# A helical minibinder against Cupriavidus glutamate 5-kinase

A phenylalanine at the end of a leucine-rich helix marks one edge of the site studied on glutamate 5-kinase from Cupriavidus. A 66-residue minibinder with two helices was modelled against this surface and the strands beside it. All structures and binding effects described here were computed rather than measured, and may be mistaken.

Target sequence (possibly a single domain): MSTFYEEMAALAQELLAEFGKPLTLRRVVTGDYDPDSGTVPEAPVEYPGTGALFDYESVGSGQTWIPSTLIEVGDKQCLLSPTGMPLPATGDKLVDGADVWQVQNVKAVNPAGTPVLYELQLRR

Starting binder: MSILEDLMEWAADLIKELRKLFASLKRGKDDGSDKDRQKGIRKALKLIIKVVDDYEEYEKEMESKQ

Predicted structure:
């Protein structure tokens, strides 16, 4: 039997599956120093997922977890499915087709360890 | 506990209301009002977040008072 948190997670996933779009989390993984080349290798790792993007200017007052003084013009809010997705971090990128966004802030909605959503602040 | 049972009943009613909202969004107007649909989708997702956060906070408060 599903708990309340699992049911709410299922509802969120149903909304994103029906109305969301493909979004990919891109993370650069650095390797060990290579003394032959004198460089540190870098490789992108991509995690395909599903989410939705919203303009902060179109949001209602009092519903953002991010203080308004930290939001810049052009920033977007992303509500991202946690399914098959590691917890995003500042420094990660979020790819929406041809658009590449910088992850500025992350809130994990995971009550009692039940992952429901990731809430991201995105900046170009 | 009777308070917990009331909370579970409230949560069940809320799930039904959210599913009605989801069904309404799915049946929503296909007449080109995508901005209104996007606002509804965001509102539904943010409501889920708020309800989950409030329910967890309430549970923790009730546990600490027992």
């Amino acid at each position: 039997m599903s708990t309340f948190y699992e049911e709410m997670a299922a509802l969120a996933q149903e909304l994103l599956a029906e109305f969301g779009k493909p979004l990919t989390l891109r993370r650069v993984v650095t390797g060990d120093y290579d003394p032959d080349s004198g460089t540190v290798p870098e490789a992108p790792v991509e995690y395909p997922g599903t989410g939705a993007l919203f303009d902060y200017e179109s949001v209602g007052s009092g519903q953002t977890w991010i203080p308004s003084t930290l939001i810049e013009v052009g920033d977007k809010q992303c509500l991202l499915s946690p399914t098959g997705m590691p917890l995003p971090a500042t420094g990660d990128k979020l790819v929406d087709g041809a658009d590449v966004w910088q992850v500025q802030n992350v809130k994990a909605v995971n009550p009692a360890g039940t992952p429901v959503l990731y809430e991201l602040q995105l900046r170009r | 506990m009777s308070i917990l049972e009331d909370l579970m009943e409230w949560a069940a009613d809320l799930i039904k209301e959210l599913r009605k909202l989801f069904a309404s969004l799915k049946r929503g107007k296909d007449d080109g009002s995508d901005k209104d649909r996007q606002k509804g989708i965001r509102k539904a997702l943010k409501l889920i977040i708020k309800v989950v956060d409030d329910y967890e906070e309430y549970e923790k408060e009730m546990e600490s008072k027992q």

That phenylalanine, the target's F19, lay against both binder helices. Binder helix 2 ran from there across the target's L15, A12 and M8 to F4 and Y5, and also met F54, K107 and E119 on the strands. Each variant was built from the working design, the best found up to that point, and compared with it. All swaps refer to the binder.

## The two ends of the target helix

The first variant combined M1→P + V51→I + D54→T. Of the old residues, only V51 in helix 2 touched the target consistently, at F4. The modelled interaction got stronger, and this became the working design. I51 reached the target's M8 as well as F4, while P1 and T54 stayed clear. The extra carbon may have filled nonpolar space, but the swaps were not tested separately and contacts also shifted elsewhere.

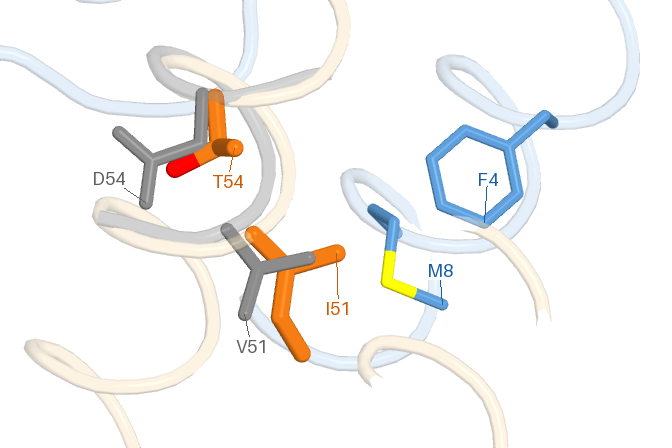
V51→I and D54→T with target F4 and M8, showing old side chains in gray, new ones in orange and target residues in blue. Throughout, dashed lines are the polar contacts of just the one model drawn; the discussion ignores those that don't recur across predictions.

F22→M replaced a ring in helix 1 that had rested against the target's E14, L15 and F19. This strengthened the modelled interaction and was carried forward. Methionine gave up F19 but reached L11, suggesting that a narrower nonpolar side chain fitted these leucines better than a ring.

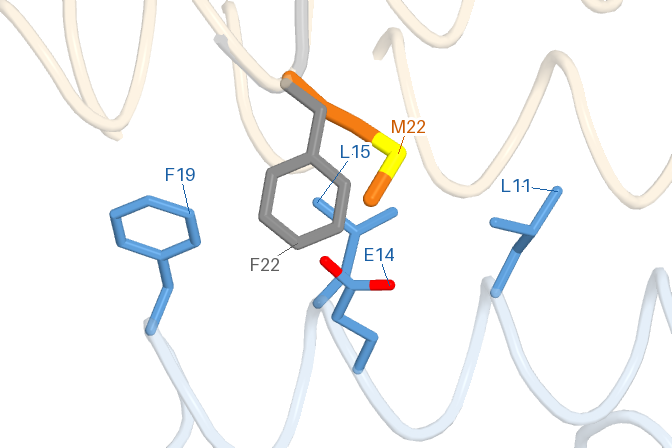
F22→M with target L11, E14, L15 and F19.

Q38→T shortened a helix 2 residue that lay against the target's F54. The modelled interaction held level, and Q38 was retained. Threonine met the same ring, so glutamine's length and amide seemed unnecessary.

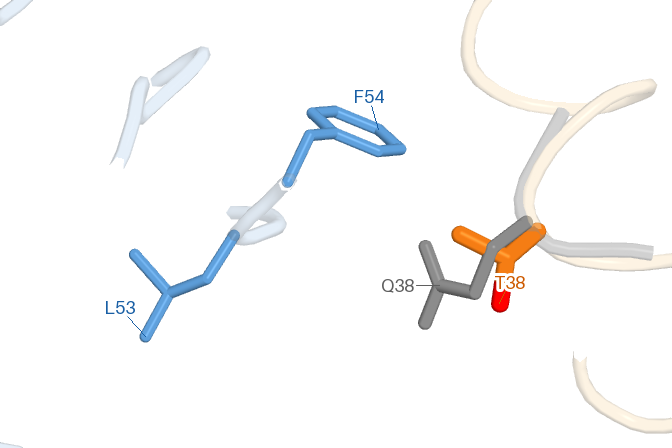
Q38→T with target L53 and F54.

## The charged margins

K26→Y + D53→E altered residues that formed salt bridges, K26 from helix 1 to the target's E14 and D53 from helix 2 to its K107. The modelled interaction got weaker, and the pair was dropped. Y26 hydrogen-bonded to E14 and lay against E18 and F19, while E53 preserved the bridge to K107. These contacts did not explain the decline.

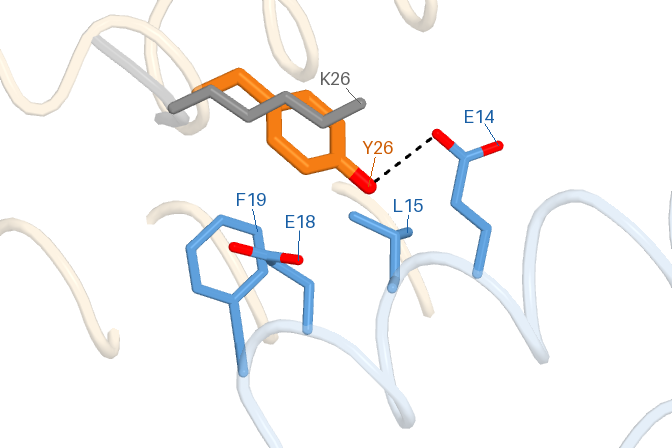
K26→Y with target E14, L15, E18 and F19.

D53→F put an aromatic ring in place of the aspartate paired with the target's K107. A weaker modelled interaction followed, so D53 stayed. F53 found no lasting partner, and the binder's I15 and M22 lost touch with the target's M8 and E14, respectively. A bulky, uncharged residue probably suited the lysine's surroundings less well than an acid.

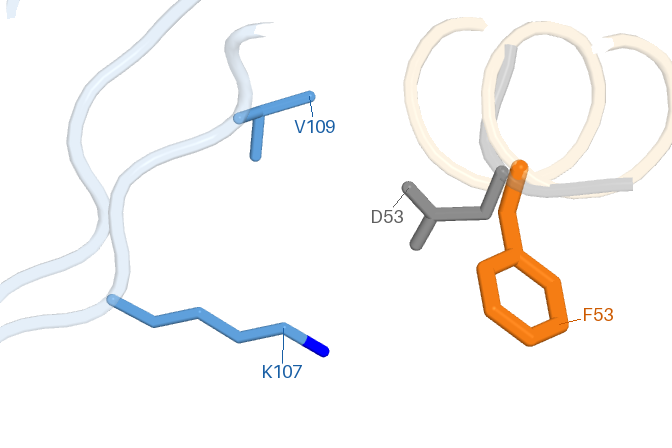
D53→F with target K107 and V109.

A11→V + K26→Y changed helix 1 at an alanine with no persistent contact and at the lysine bridged to the target's E14. The modelled interaction grew stronger, and both swaps entered the working design. V11 grazed the target's F4, while Y26 again hydrogen-bonded to E14 and covered E18 and F19. Tyrosine can serve an acid with its hydroxyl and a nonpolar neighbour with its ring. However, the same contacts had accompanied a decline alongside D53→E, so Y26 could not be credited alone.

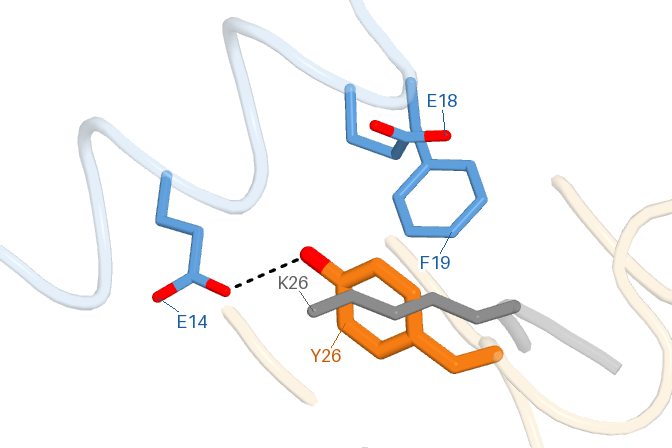
K26→Y with target E14, E18 and F19.

## The helix end and connecting loop

E63→A removed a charge near the end of helix 2, where the glutamate had no regular target partner. The modelled interaction was essentially unchanged, and the swap was not kept. Alanine also stayed off the target, as expected for a position outside the interface.

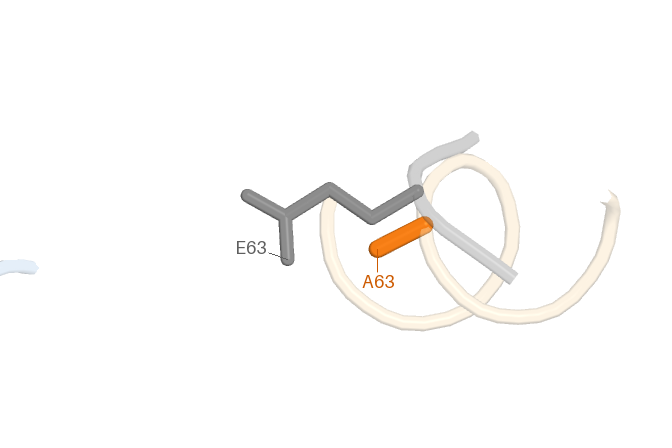
E63→A, with no target residue near enough to draw.

K29→S + K35→R replaced a loop lysine that formed a salt bridge with the target's E18 and a helix 2 lysine that made no sustained contact. The modelled interaction remained much the same, as did the working design. Neither new residue engaged the target. The lost bridge may have been worth little because water competes well for exposed charges.

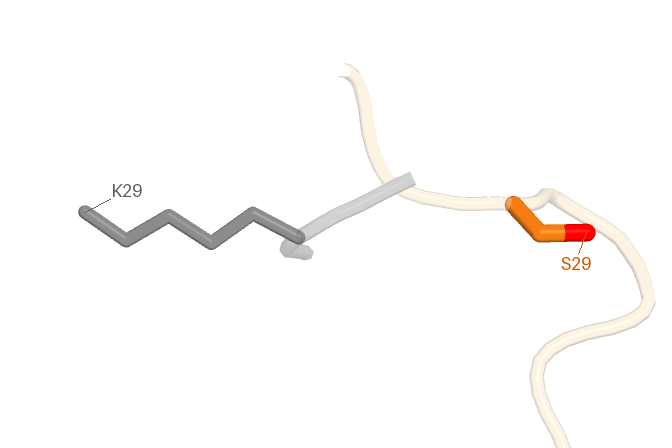
K29→S, with the old binder superimposed on the new pose and no target residue near enough to draw.

## Helix 2 against the phenylalanines and strands

I41→P replaced an isoleucine that touched both F19 and F54 of the target. The modelled interaction weakened, and I41 was retained. Proline kept F19 but no longer reached F54. Because it lacks a backbone amide hydrogen, it may also have disturbed the helix.

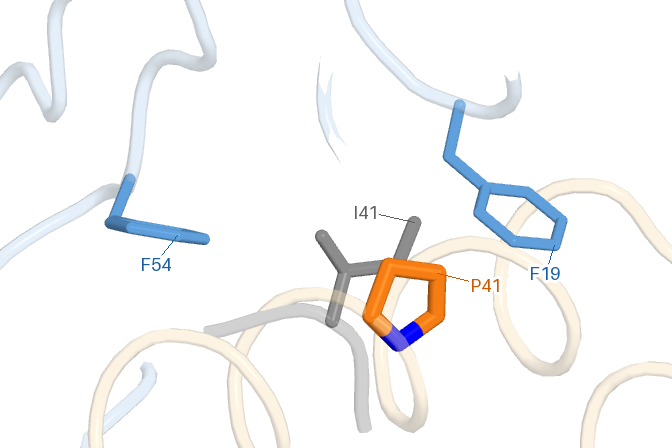
I41→P with target F19 and F54.

In Q38→T + I41→L + S64→A, the old glutamine had touched the target's F54, the isoleucine F19 and F54, and the serine nothing consistently. No clear change appeared in the modelled interaction, and the swaps were set aside. T38 kept F54, L41 kept both rings and added L15, and A64 remained free. Position 41 apparently accepted another branched aliphatic side chain.

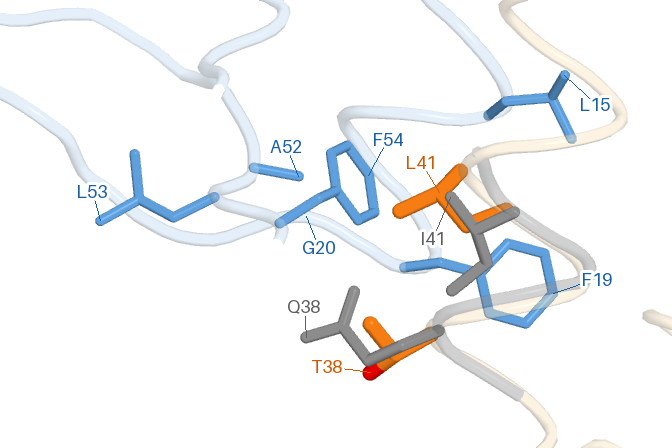
I41→L and Q38→T with target L15, F19, G20, A52, L53 and F54.

M22→I + D53→E + E56→Q spanned both helices. In the working design, M22 touched the target's L11 and L15, and D53 now only brushed K107. E56 lay against the target's Y5 and P111, with backbone hydrogen bonds involving Y5 and A112. The modelled interaction stayed about as strong, and nothing was adopted. I22 held both leucines and E53 formed a salt bridge with K107. Q56 kept P111 and the bond to Y5 but lost A112, and the binder's Y26 lost its bond to the target's E14. Gains and losses may have cancelled.

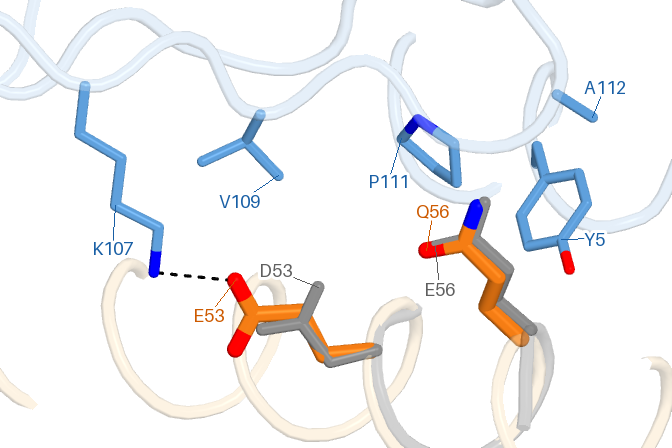
E56→Q and D53→E with target Y5, K107, V109, P111 and A112.

M22→I + D53→E left position 56 alone, changing only the methionine against the target's L11 and L15 and the aspartate near K107. Again the modelled interaction was steady, and the working design stood. I22 kept the leucines, E53 bridged to K107, and Y26 once more lost its hydrogen bond. Since D53→E was tolerated here, the earlier decline with K26→Y may have depended on the combination or the surrounding sequence.

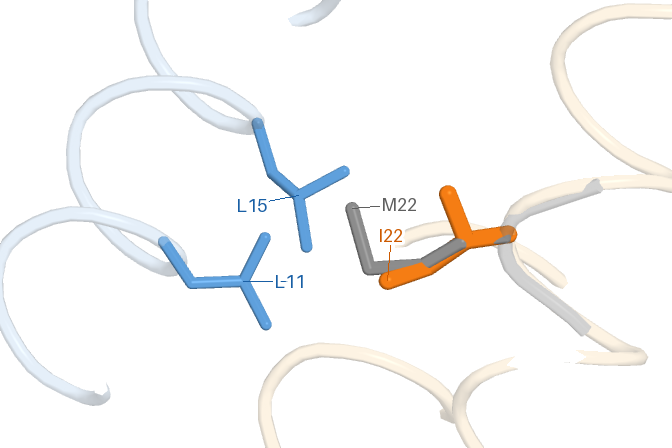
M22→I with target L11 and L15.

R42→I + A44→K changed helix 2 where R42 lay against the target's F54 and hydrogen-bonded to Q77, and A44 just reached L15. The modelled interaction became much weaker, and both swaps were rejected. I42 kept F54 but could not bond to Q77, while K44 put a long, charged side chain against L15. In helix 1, the binder's I15 and M22 lost their nonpolar contacts. The missing bond or crowding by lysine could have shifted the binder, but the causes were not separated.

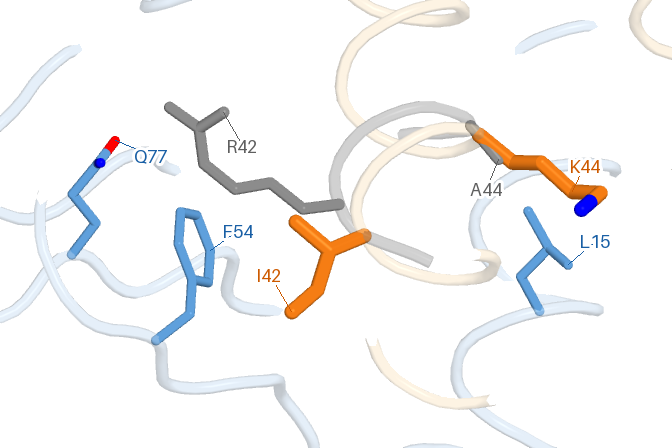
R42→I and A44→K with target L15, F54 and Q77.

K29→S + I41→L + K46→L replaced the lysines bridged to the target's E18 and E119, along with the isoleucine touching F19 and F54. The modelled interaction hardly moved, so none was carried forward. S29 was free, L41 added L15 to the two rings, and L46 only skimmed the target's G62, T64, Q77 and L79. Neither salt bridge seemed essential, although L41 could have masked a loss.

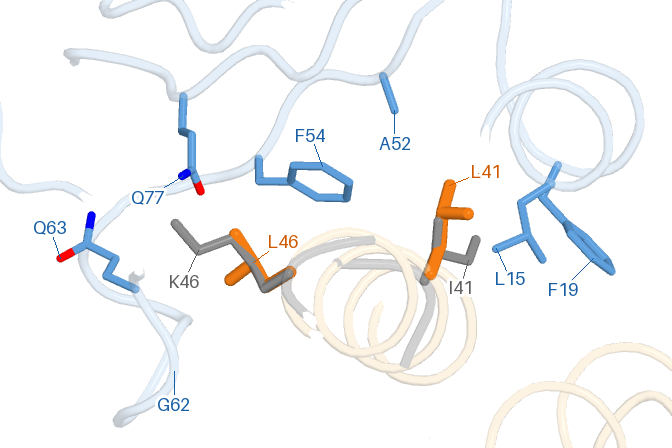
I41→L and K46→L with target L15, F19, A52, F54, G62, Q63 and Q77.

I41→L + E56→K paired the swap beside the target's F19 and F54 with a charge reversal at the glutamate contacting Y5, P111 and A112. This left the modelled interaction at about the same strength, and the working design was kept. L41 again added L15, while K56 retained only the backbone hydrogen bond to Y5. The acidic side chain therefore appeared dispensable, at least alongside L41.

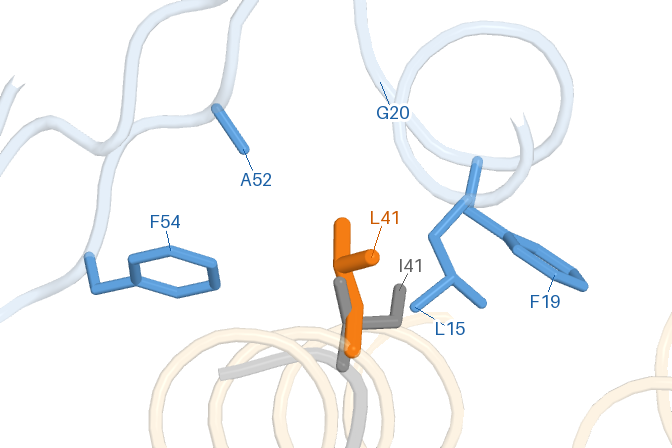
I41→L with target L15, F19, A52, F54 and nearby G20.

## The nonpolar centre and its rim

V11→Q + L25→A + L45→I involved a valine that grazed the target's F4, a leucine against F19, and the central leucine of helix 2, which met A12, L15, L16, L79 and L117. The modelled interaction got far weaker, and the variant was discarded. Q11 touched F4 and A25 still met F19, but I45 lost A12. The binder's I15 also lost F4, and its M22 lost L11. Isoleucine's branch near the backbone may have fitted the centre poorly, though the polar Q11 or smaller A25 could equally have been responsible.

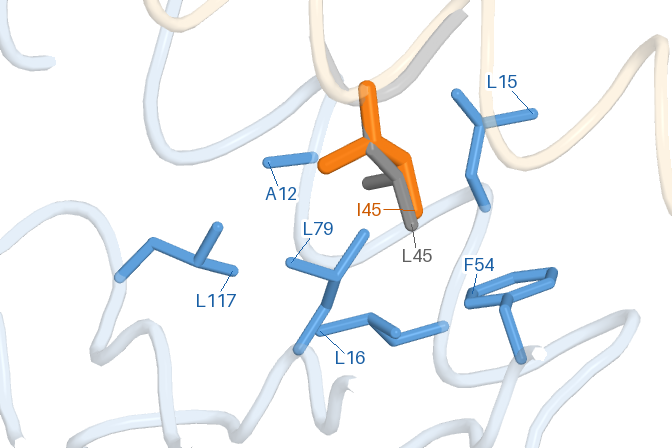
L45→I with target A12, L15, L16, F54, L79 and L117.

K29→S, on its own, removed the loop lysine paired with the target's E18. The modelled interaction showed no appreciable change, and K29 remained. Serine formed no replacement contact, indicating that this bridge contributed little.

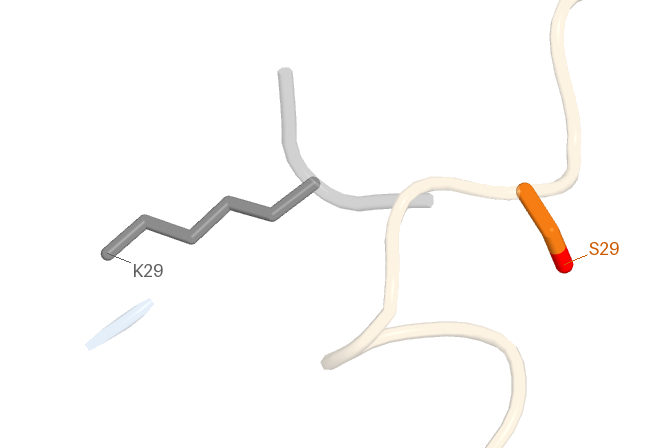
K29→S, with the old binder overlaid on the new pose and no target residue close enough to show.

## What the target asks of a binder

The best design carried M1→P + A11→V + F22→M + K26→Y + V51→I + D54→T. Its modelled interaction was far stronger than that of the starting binder, and its interface was predicted with confidence.

Final binder: PSILEDLMEWVADLIKELRKLMASLYRGKDDGSDKDRQKGIRKALKLIIKIVDTYEEYEKEMESKQ

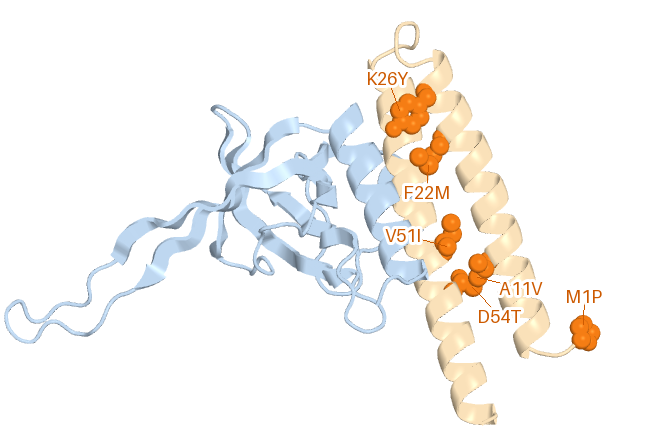
The final complex, with the target in pale blue, the binder in pale orange and side chains that differ from the start as orange spheres.

The predictions favored a continuous nonpolar face on binder helix 2. L45 sat between the target's helix and strands, I41 or leucine spanned the target's F19 and F54, and I51 covered its F4 and M8. The binder's I48, I49, V52 and Y55 completed this face, although they were never varied. On helix 1, the predictions favored methionine over phenylalanine at position 22, against the target's L11 and L15, with isoleucine also tolerated. Y26 suited the target's E14, E18 and F19 in the design that also carried V11.

At the margins, the predictions favored an acid over phenylalanine at binder position 53, near the target's K107, but tolerated variants that replaced K29, K46 or E56. They argued against proline at position 41. They also favored keeping R42 with a small residue at 44, and V11, L25 and L45 together, since changing either group brought the largest predicted losses.